The target is an HD-GYP domain-containing protein from Spirochaetota.

Target sequence: MLLSMIHLLEIHDPYTKGHAERVANMARAMAARLGHDGHELLRMYWSGLVHDIGKIVISYDILNKPQLLQPLEYDEIKLHPLYGHDVLTKSENLKDIAYIVLCHHERFDGKGYPQGLKGEEIPPFARIIAVVDAFDSMTSGRSYRKASSPAAAVAEIVKHSGSQFDPQMTDLFQACLAAGDF

Starting minibinder: DRRIEKFRRLQRNFNKEMEKLRKLFKRYKRLRGGGNEDKEEVDKEIKRTLKKLLEYIVEFLDIMAEFLE

Predicted structure:
């Protein structure tokens, strides 16, 4: 039921079709390799499914624009972690997921958004989502850029290990990919 | 039992709003080059419908979290 709800919402952005499910599956596989139990894995999976839920409040025309975004339009898209957090915190049972969603665009070097958290200030599950979200985005393409090969996407992720991405999570991602966990 | 009925009602309500959203998107596209006030009203209804769909997703997760605790 939840996956069906997410898929129906993705229908209105052809470049994100199946994105949430792929991110959720990869994130769960990484958390499993870290030794998290079934309850934590389920919540990691949910976090991956809903990490972009805040994009629903962004203008439909901006999300589906075939041209490059203007600076103000890009700034509006950057608010989706805040929007997702605000919606999810309406439930006491989802506050952990809401915080992961808030942080999933933080950078390990502290140059991310919305708070500018650095290093281990970023929740571990948000650091995982940052890697797998970037990988899926690069390999699936967007309205404003073409898809990269998986090998090119991995190379880009490794290039930014220690800056954009947590080195532990980039190493884990490569291990999962090599083992066929995805 | 009562939780199963909640899920069934949630699914029906979600599907109903999704069908409304599909109709709204078709109308929004037809209004290209037409009256901007009509397009603005459809856009407001699209946003309102999307908000309802989002609330249904959050309600689903909330029920599941309570069930699995």
């Amino acid at each position: 039921m939840l996956l069906s709800m997410i898929h129906l919402l993705e229908i209105h952005d052809p470049y994100t079709k199946g994105h949430a499910e792929r991110v959720a599956n990869m994130a769960r596989a990484m958390a499993a390799r870290l030794g998290h139990d079934g309850h934590e894995l389920l919540r990691m999976y949910w976090s991956g499914l809903v990490h972009d839920i805040g994009k629903i409040v962004i203008s439909y025309d901006i999300l589906n624009k075939p041209q490059l975004l203007q600076p103000l339009e890009y700034d509006e898209i950057k608010l989706h972690p805040l929007y997702g957090h605000d919606v999810l915190t309406k439930s006491e049972n989802l506050k952990d997921i809401a915080y992961i969603v808030l942080c999933h665009h933080e950078r390990f070097d502290g140059k991310g958004y919305p708070q500018g958290l650095k290093g281990e200030e970023i929740p571990p599950f948000a650091r995982i989502i940052a890697v797998v979200d970037a990988f899926d985005s690069m390999t699936s393409g967007r309205s404003y850029r073409k898809a990269s090969s998986p090998a090119a996407a991995v190379a880009e992720i490794v290039k930014h290990s220690g800056s954009q991405f947590d080195p532990q999570m980039t190493d884990l991602f490569q291990a999962c990919l090599a083992a066929g966990d995805f | 039992d009562r939780r199963i009925e909640k899920f069934r009602r949630l699914q029906r309500n979600f599907n109903k709003e999704m069908e409304k959203l599909r109709k709204l998107f078709k109308r929004y596209k037809r209004l290209r080059g037409g009256g901007n006030e009509d397009k603005e009203e459809v856009d407001k209804e699209i946003k309102r419908t999307l908000k309802k769909l989002l609330e249904y997703i959050v309600e689903f997760l909330d029920i599941m979290a309570e069930f699995l605790e």

All structures and outcomes here come from computation, and no affinity has been measured.

The first variant is F60→V/L68→A, both in the binder's second helix. F60 rests against target M1 and L2, and L68 against target L42 and W46. The pair is predicted to be beneficial and becomes the reference, the design to beat. V60 keeps both partners and adds target M5, while A68 only grazes the surface. Smaller side chains may let the helix settle differently, since binder L61 now reaches target V50.

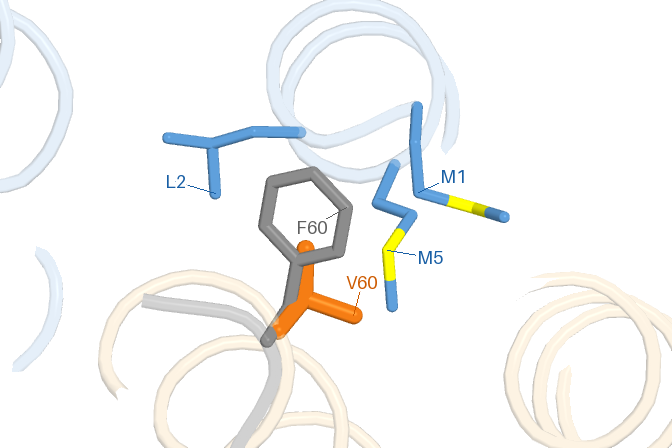
F60→V beside target M1, L2 and M5, with the old side chain gray, the new one orange and target residues blue. Here and below, any dashes link polar atoms that lie close in one sampled model; only those that persist from model to model count as bonds in the text.

Next comes L50→I/L61→Q/A65→L/E69→P. Binder L50 touches target I56, and L61 sits among target W46, V50 and L94. A65 and the terminal E69 make only glancing contact. Predicted binding drops sharply, with no reliable placement on the target. A polar glutamine in L61's greasy site is a plausible cause, though the other substitutions could contribute.

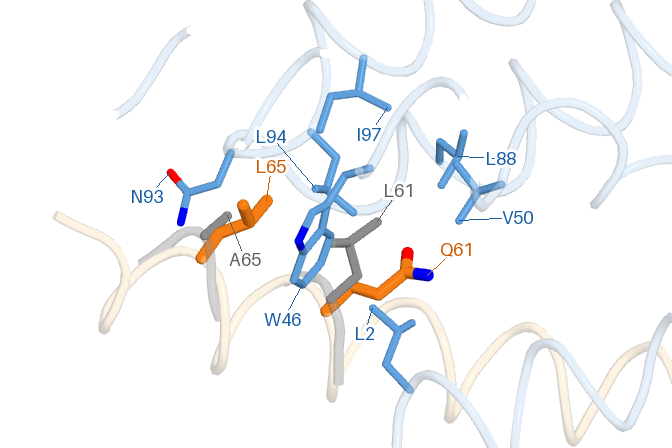
L61→Q and A65→L near target W46, V50 and L94.

N15→M/A65→V changes two lightly engaged binder residues: N15, in the first helix, brushes target L8, and A65 skims target R43, W46, N93 and L94. The result is neutral in silico, so the reference stays. V65 fits against target W46 and L94, and binder E69 gains a salt bridge to target R43, but these additions bring no net benefit.

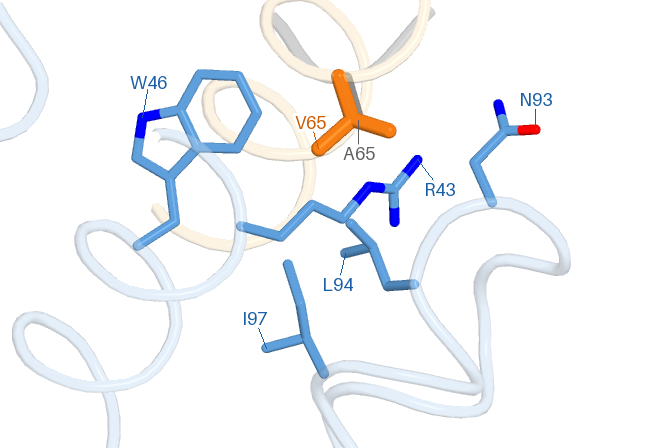
A65→V among target R43, W46, N93 and L94.

L54→V/M64→Q/A65→V revisits that valine in new company. Binder L54 lies against target I53, I56 and V87, M64 against target L2 and W46, and A65 is again at the rim. This variant outperforms the reference in silico and replaces it. V54 keeps the leucine's partners, Q64 loosens its hold, and V65 meets target W46, N93 and L94, with the salt bridge to target R43 back. Since V65 brought no gain earlier, the other substitutions or the combination probably matter.

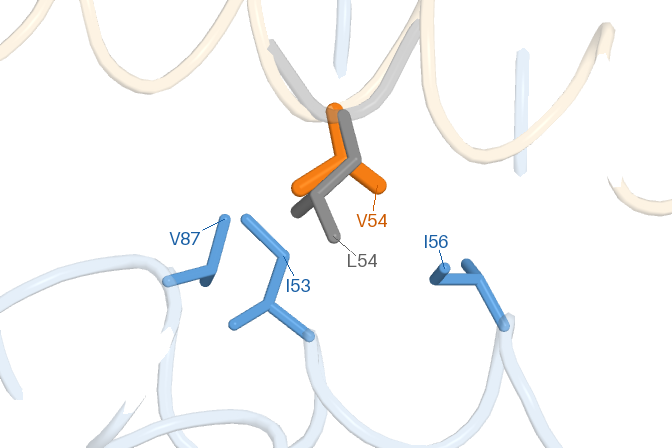
L54→V against target I53, I56 and V87.

In V58→A/Q64→L, binder V58 starts in contact with target V87, and Q64 just reaches target L2 and W46. Predicted binding is unchanged, and neither substitution is kept. A58 pulls back while L64 makes firmer contact with the glutamine's partners. The effects may cancel, or both positions may be forgiving.

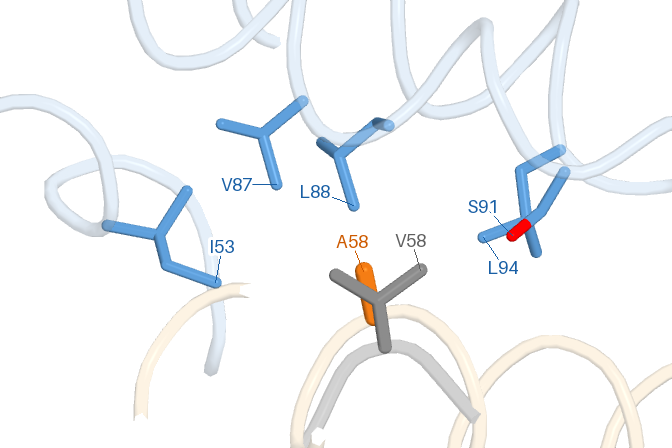
V58→A near target V87, L88 and L94.

Q11→A/F25→L/I57→L/L61→Y spans both binder helices. Q11 touches target M1, F25 covers target H12 and Y60, I57 meets target M5, L9 and I53, and L61 nestles among target L2, W46, V50 and L94. The variant ranks far worse and yields no trustworthy complex. Tyrosine may be too bulky and polar for the leucine's site, but it is not tested alone.

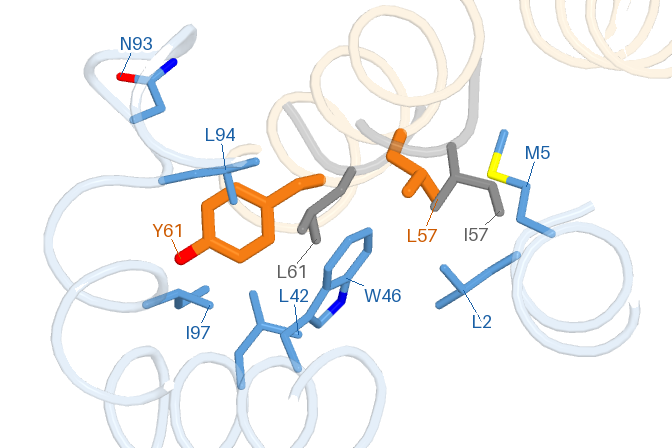
L61→Y and I57→L near target L2, M5, W46 and L94.

Q11→N/F14→R/I57→L/E69→R alters binder Q11 and I57 again, along with F14, which lies on target M5 and L8, and E69, the partner of target R43. It is expected to be a weaker binder. R14 hydrogen-bonds to target S4 but leaves L8, and L57 shifts from target L9 and I53 toward L2 and I6. R69 gives up the salt bridge for a hydrogen bond to target N93. The new polar contacts apparently do not repay the lost packing and charge pairing.

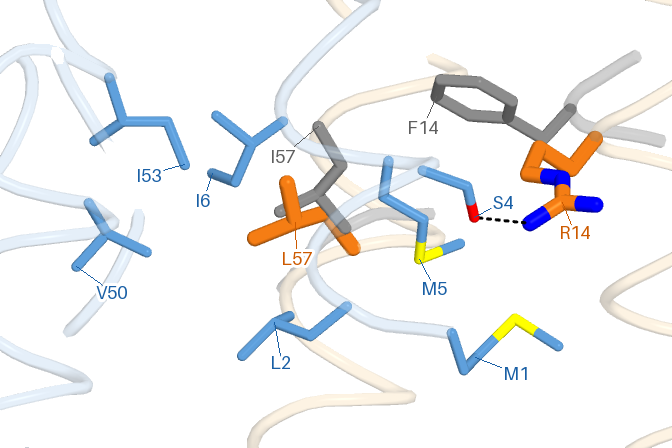
I57→L and F14→R near target S4, M5, I6 and I53.

Q11→F/F25→L stays within the first helix, where the old residues touch target M1 and target H12 and Y60, respectively. The prediction is neutral, leaving the reference in place. F11 still meets M1, and L25 holds Y60 while releasing H12. That makes F25→L a less likely culprit in the earlier variant that included it.

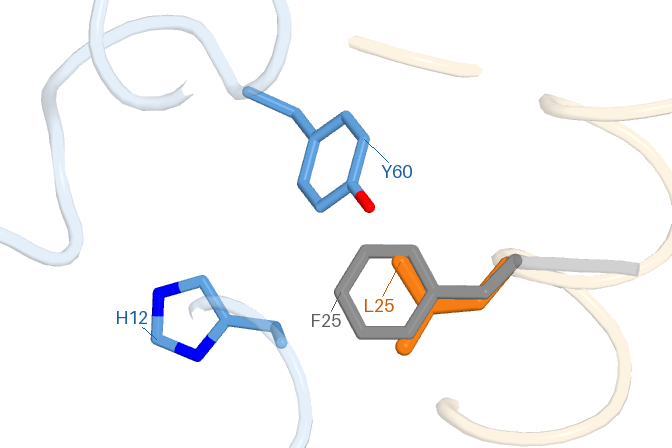
F25→L beside target H12 and Y60.

I57→V/L61→M makes conservative changes to the binder residues facing target M5, L9 and I53 and target L2, W46, V50 and L94. It underperforms in silico. M61 keeps the leucine's partners and adds target I97, but V57 retains only M5. The shorter valine probably leaves a hydrophobic gap, although methionine's flexibility could also carry a cost.

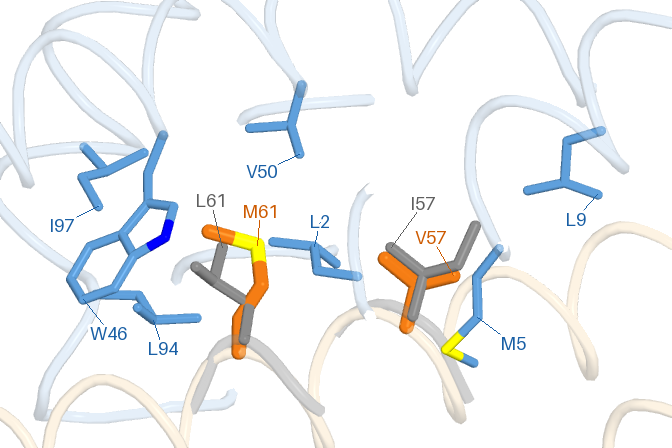
L61→M and I57→V near target M5, L9, W46 and V50.

In L21→V/Y28→F/L53→I, binder L21 grazes target L9 and L53 presses on it. Y28 lies against target Y60 and D61, hydrogen-bonding to the latter. The variant ranks level with the reference and is set aside. Contact with L9 weakens, and F28 keeps the ring contacts without the hydrogen bond, suggesting that the hydroxyl is dispensable.

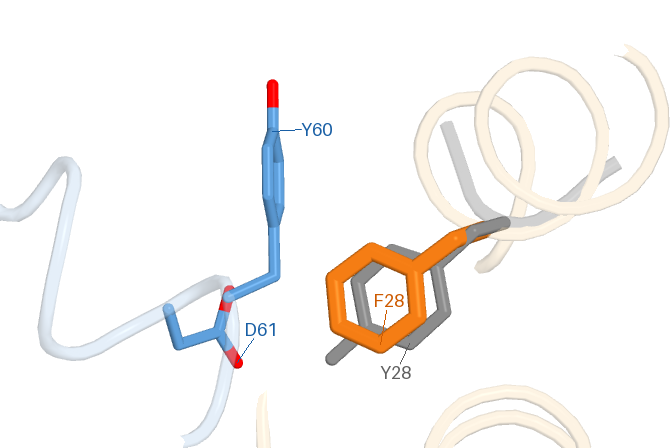
Y28→F beside target Y60 and D61.

M18→A/D62→S replaces a binder methionine resting on target L8 and L9 and an aspartate that hydrogen-bonds to target S91 and N93. Predicted binding holds steady, and the reference stands. A18 loses touch with the target, while S62 bonds to N93 and lies against L94. This target loop does not seem to need a negative charge opposite it.

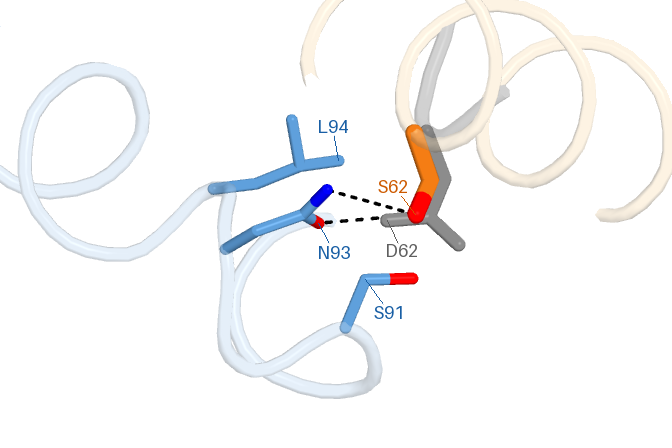
D62→S at target S91, N93 and L94.

D43→Q/D62→H changes the same aspartate along with binder D43, which just reaches target Y60. This too is predicted to be neutral and is not adopted. Q43 stays peripheral, and H62 preserves the hydrogen bonds to target S91 and N93. Polar side chains of quite different sizes appear to suit this loop.

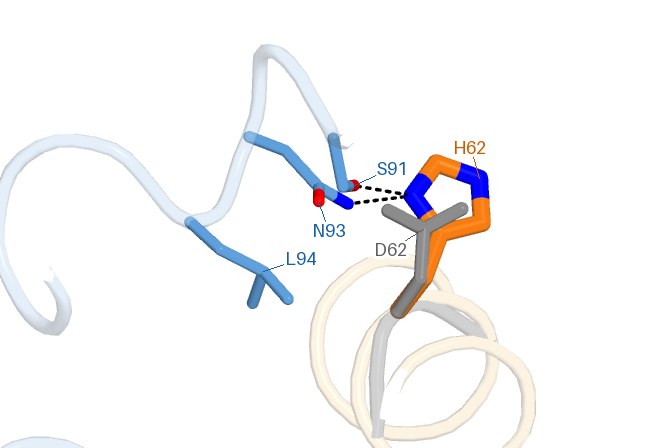
D62→H at target S91, N93 and L94.

F14→I/K39→G/L50→K involves binder F14, on target M5 and L8, K39, faintly touching target D61, and L50, on target I56. The ranking hardly moves, so the reference remains. I14 trades target L8 for M1, G39 makes no lasting contact, and K50 touches target L9 and I56. Lysine's long carbon chain can probably stand in for leucine here.

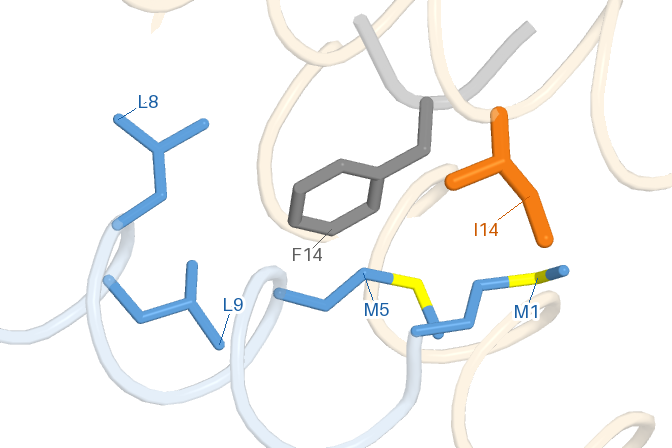
F14→I near target M1, M5, L8 and L9.

Y28→N/K29→M/L61→Y/D62→N changes two separate patches. Binder Y28 contacts target Y60 and D61, with K29 skimming Y60, while L61 occupies its hydrophobic site and D62 bonds to the S91–N93 loop of the target. The set is predicted to be strongly deleterious, and no dependable binding mode emerges. Tyrosine at 61 is again suspect, though losing the ring at 28 may add to the damage.

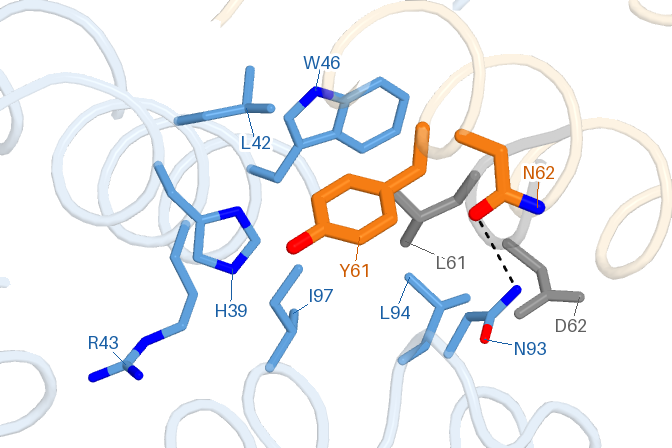
L61→Y and D62→N near target W46, N93 and L94.

L21→V/K29→Q/D62→P/V65→I pairs changes to the weakly engaged binder L21 and K29 with changes to D62, bonded to target S91 and N93, and V65, on target W46, N93 and L94. It is expected to be a much weaker binder. P62 makes no hydrogen bonds, I65 holds only W46, and the salt bridge to target R43 disappears. Proline lacks a backbone NH and tends to bend helices, so it may displace this whole end of the binder.

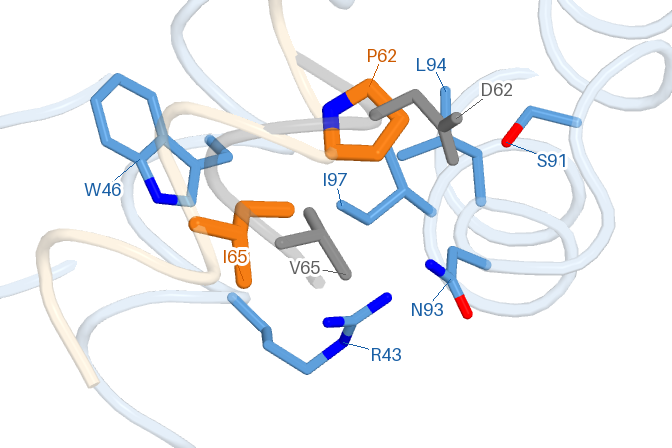
V65→I and D62→P near target R43, W46, N93 and L94.

L21→S/V60→F/L61→K/D62→E alters binder L21, near target L9, and a consecutive stretch of the second helix. There V60 touches target M1, L2 and M5, L61 faces target W46 and V50, and D62 bonds to the target loop. Predicted binding is greatly reduced, with no credible docked structure. The starting design accommodated F60, so burying a lysine charge at 61 is the likelier explanation.

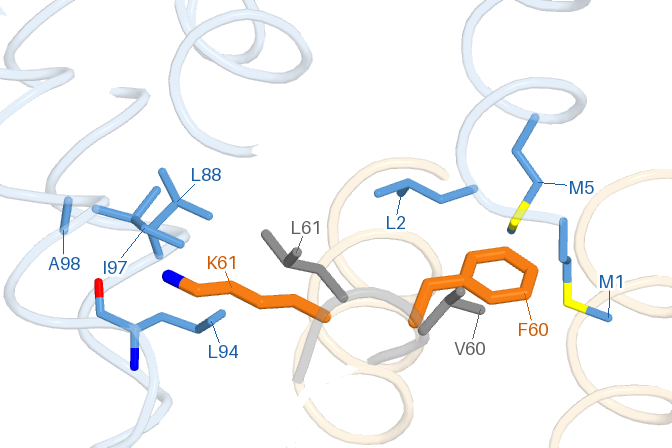
L61→K and V60→F laid onto the earlier design's pose, near target M1, L2, M5 and L94.

V58→Y/V60→E replaces two binder valines, one against target V87 and the other against target M1, L2 and M5. The variant underperforms badly in silico and cannot be placed with confidence. Tyrosine may crowd a site that accepted alanine, while glutamate brings charge to an oily patch. Either could be responsible.

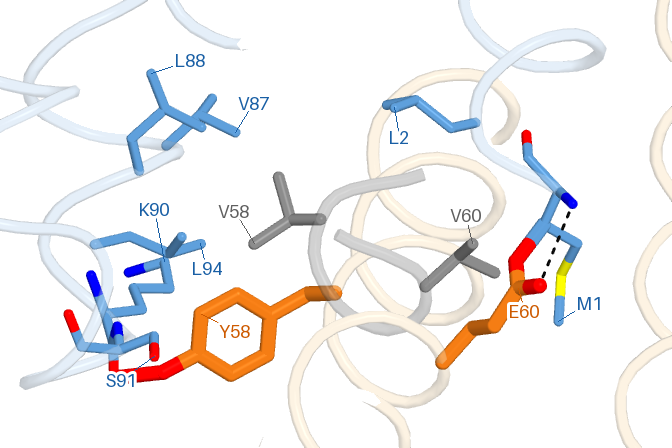
V58→Y and V60→E near target M1, L2, V87 and L88.

In F7→L/M18→Y/R22→Q/D62→S, binder F7 touches target M1, M18 lies on target L8 and L9, R22 brushes target H12, and D62 bonds to target S91 and N93. Predicted binding is improved, and this becomes the reference. Y18 keeps the methionine's partners, reaches H12 and hydrogen-bonds to both H12 and the backbone of L8. Binder L7 still touches target M1, Q22 disengages, and S62 bonds to target N93 as it did in the neutral variant. The tyrosine, combining a hydrophobic ring with a polar tip, is the most plausible contributor, but it is never isolated.

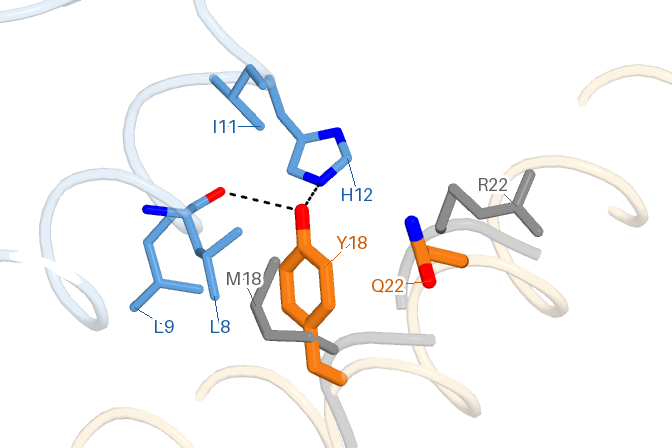
M18→Y and R22→Q near target L8, L9 and H12.

That variant is the best overall and ranks far better than the start, with a confidently predicted interface. It carries F7→L/M18→Y/R22→Q/L54→V/F60→V/D62→S/M64→Q/A65→V/L68→A.

Final sequence: DRRIEKLRRLQRNFNKEYEKLQKLFKRYKRLRGGGNEDKEEVDKEIKRTLKKLVEYIVEVLSIQVEFAE

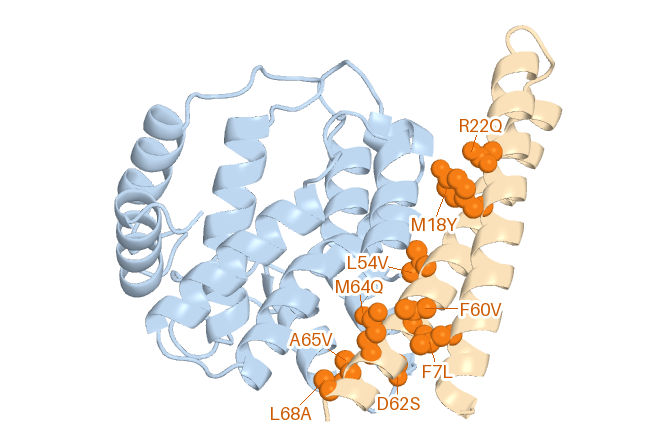
The final complex, with the target pale blue, the binder pale orange and side chains that differ from the start as orange spheres.

The predictions favor a binder whose second helix presents small to medium aliphatic side chains to the target's hydrophobic surface. Binder L61 belongs among target L2, W46, V50 and L94, and I57 against target M5 and I53. Every variant that changes either ranks worse, though always alongside other substitutions. Valines at binder positions 54, 58, 60 and 65 complete this face.

Around that core, the predictions favor a hydrogen-bonding residue at binder 62 for target N93, and are compatible with glutamate at 69 opposite target R43. On the first helix, the best design uses tyrosine at 18 to bridge target L8 and H12, with hydrophobic side chains at 14 and 25 and a ring at 28. The changes to avoid are those found in the poorest predicted binders: charged, polar or tyrosine side chains at 61, glutamate at 60 together with tyrosine at 58, and proline within the second helix.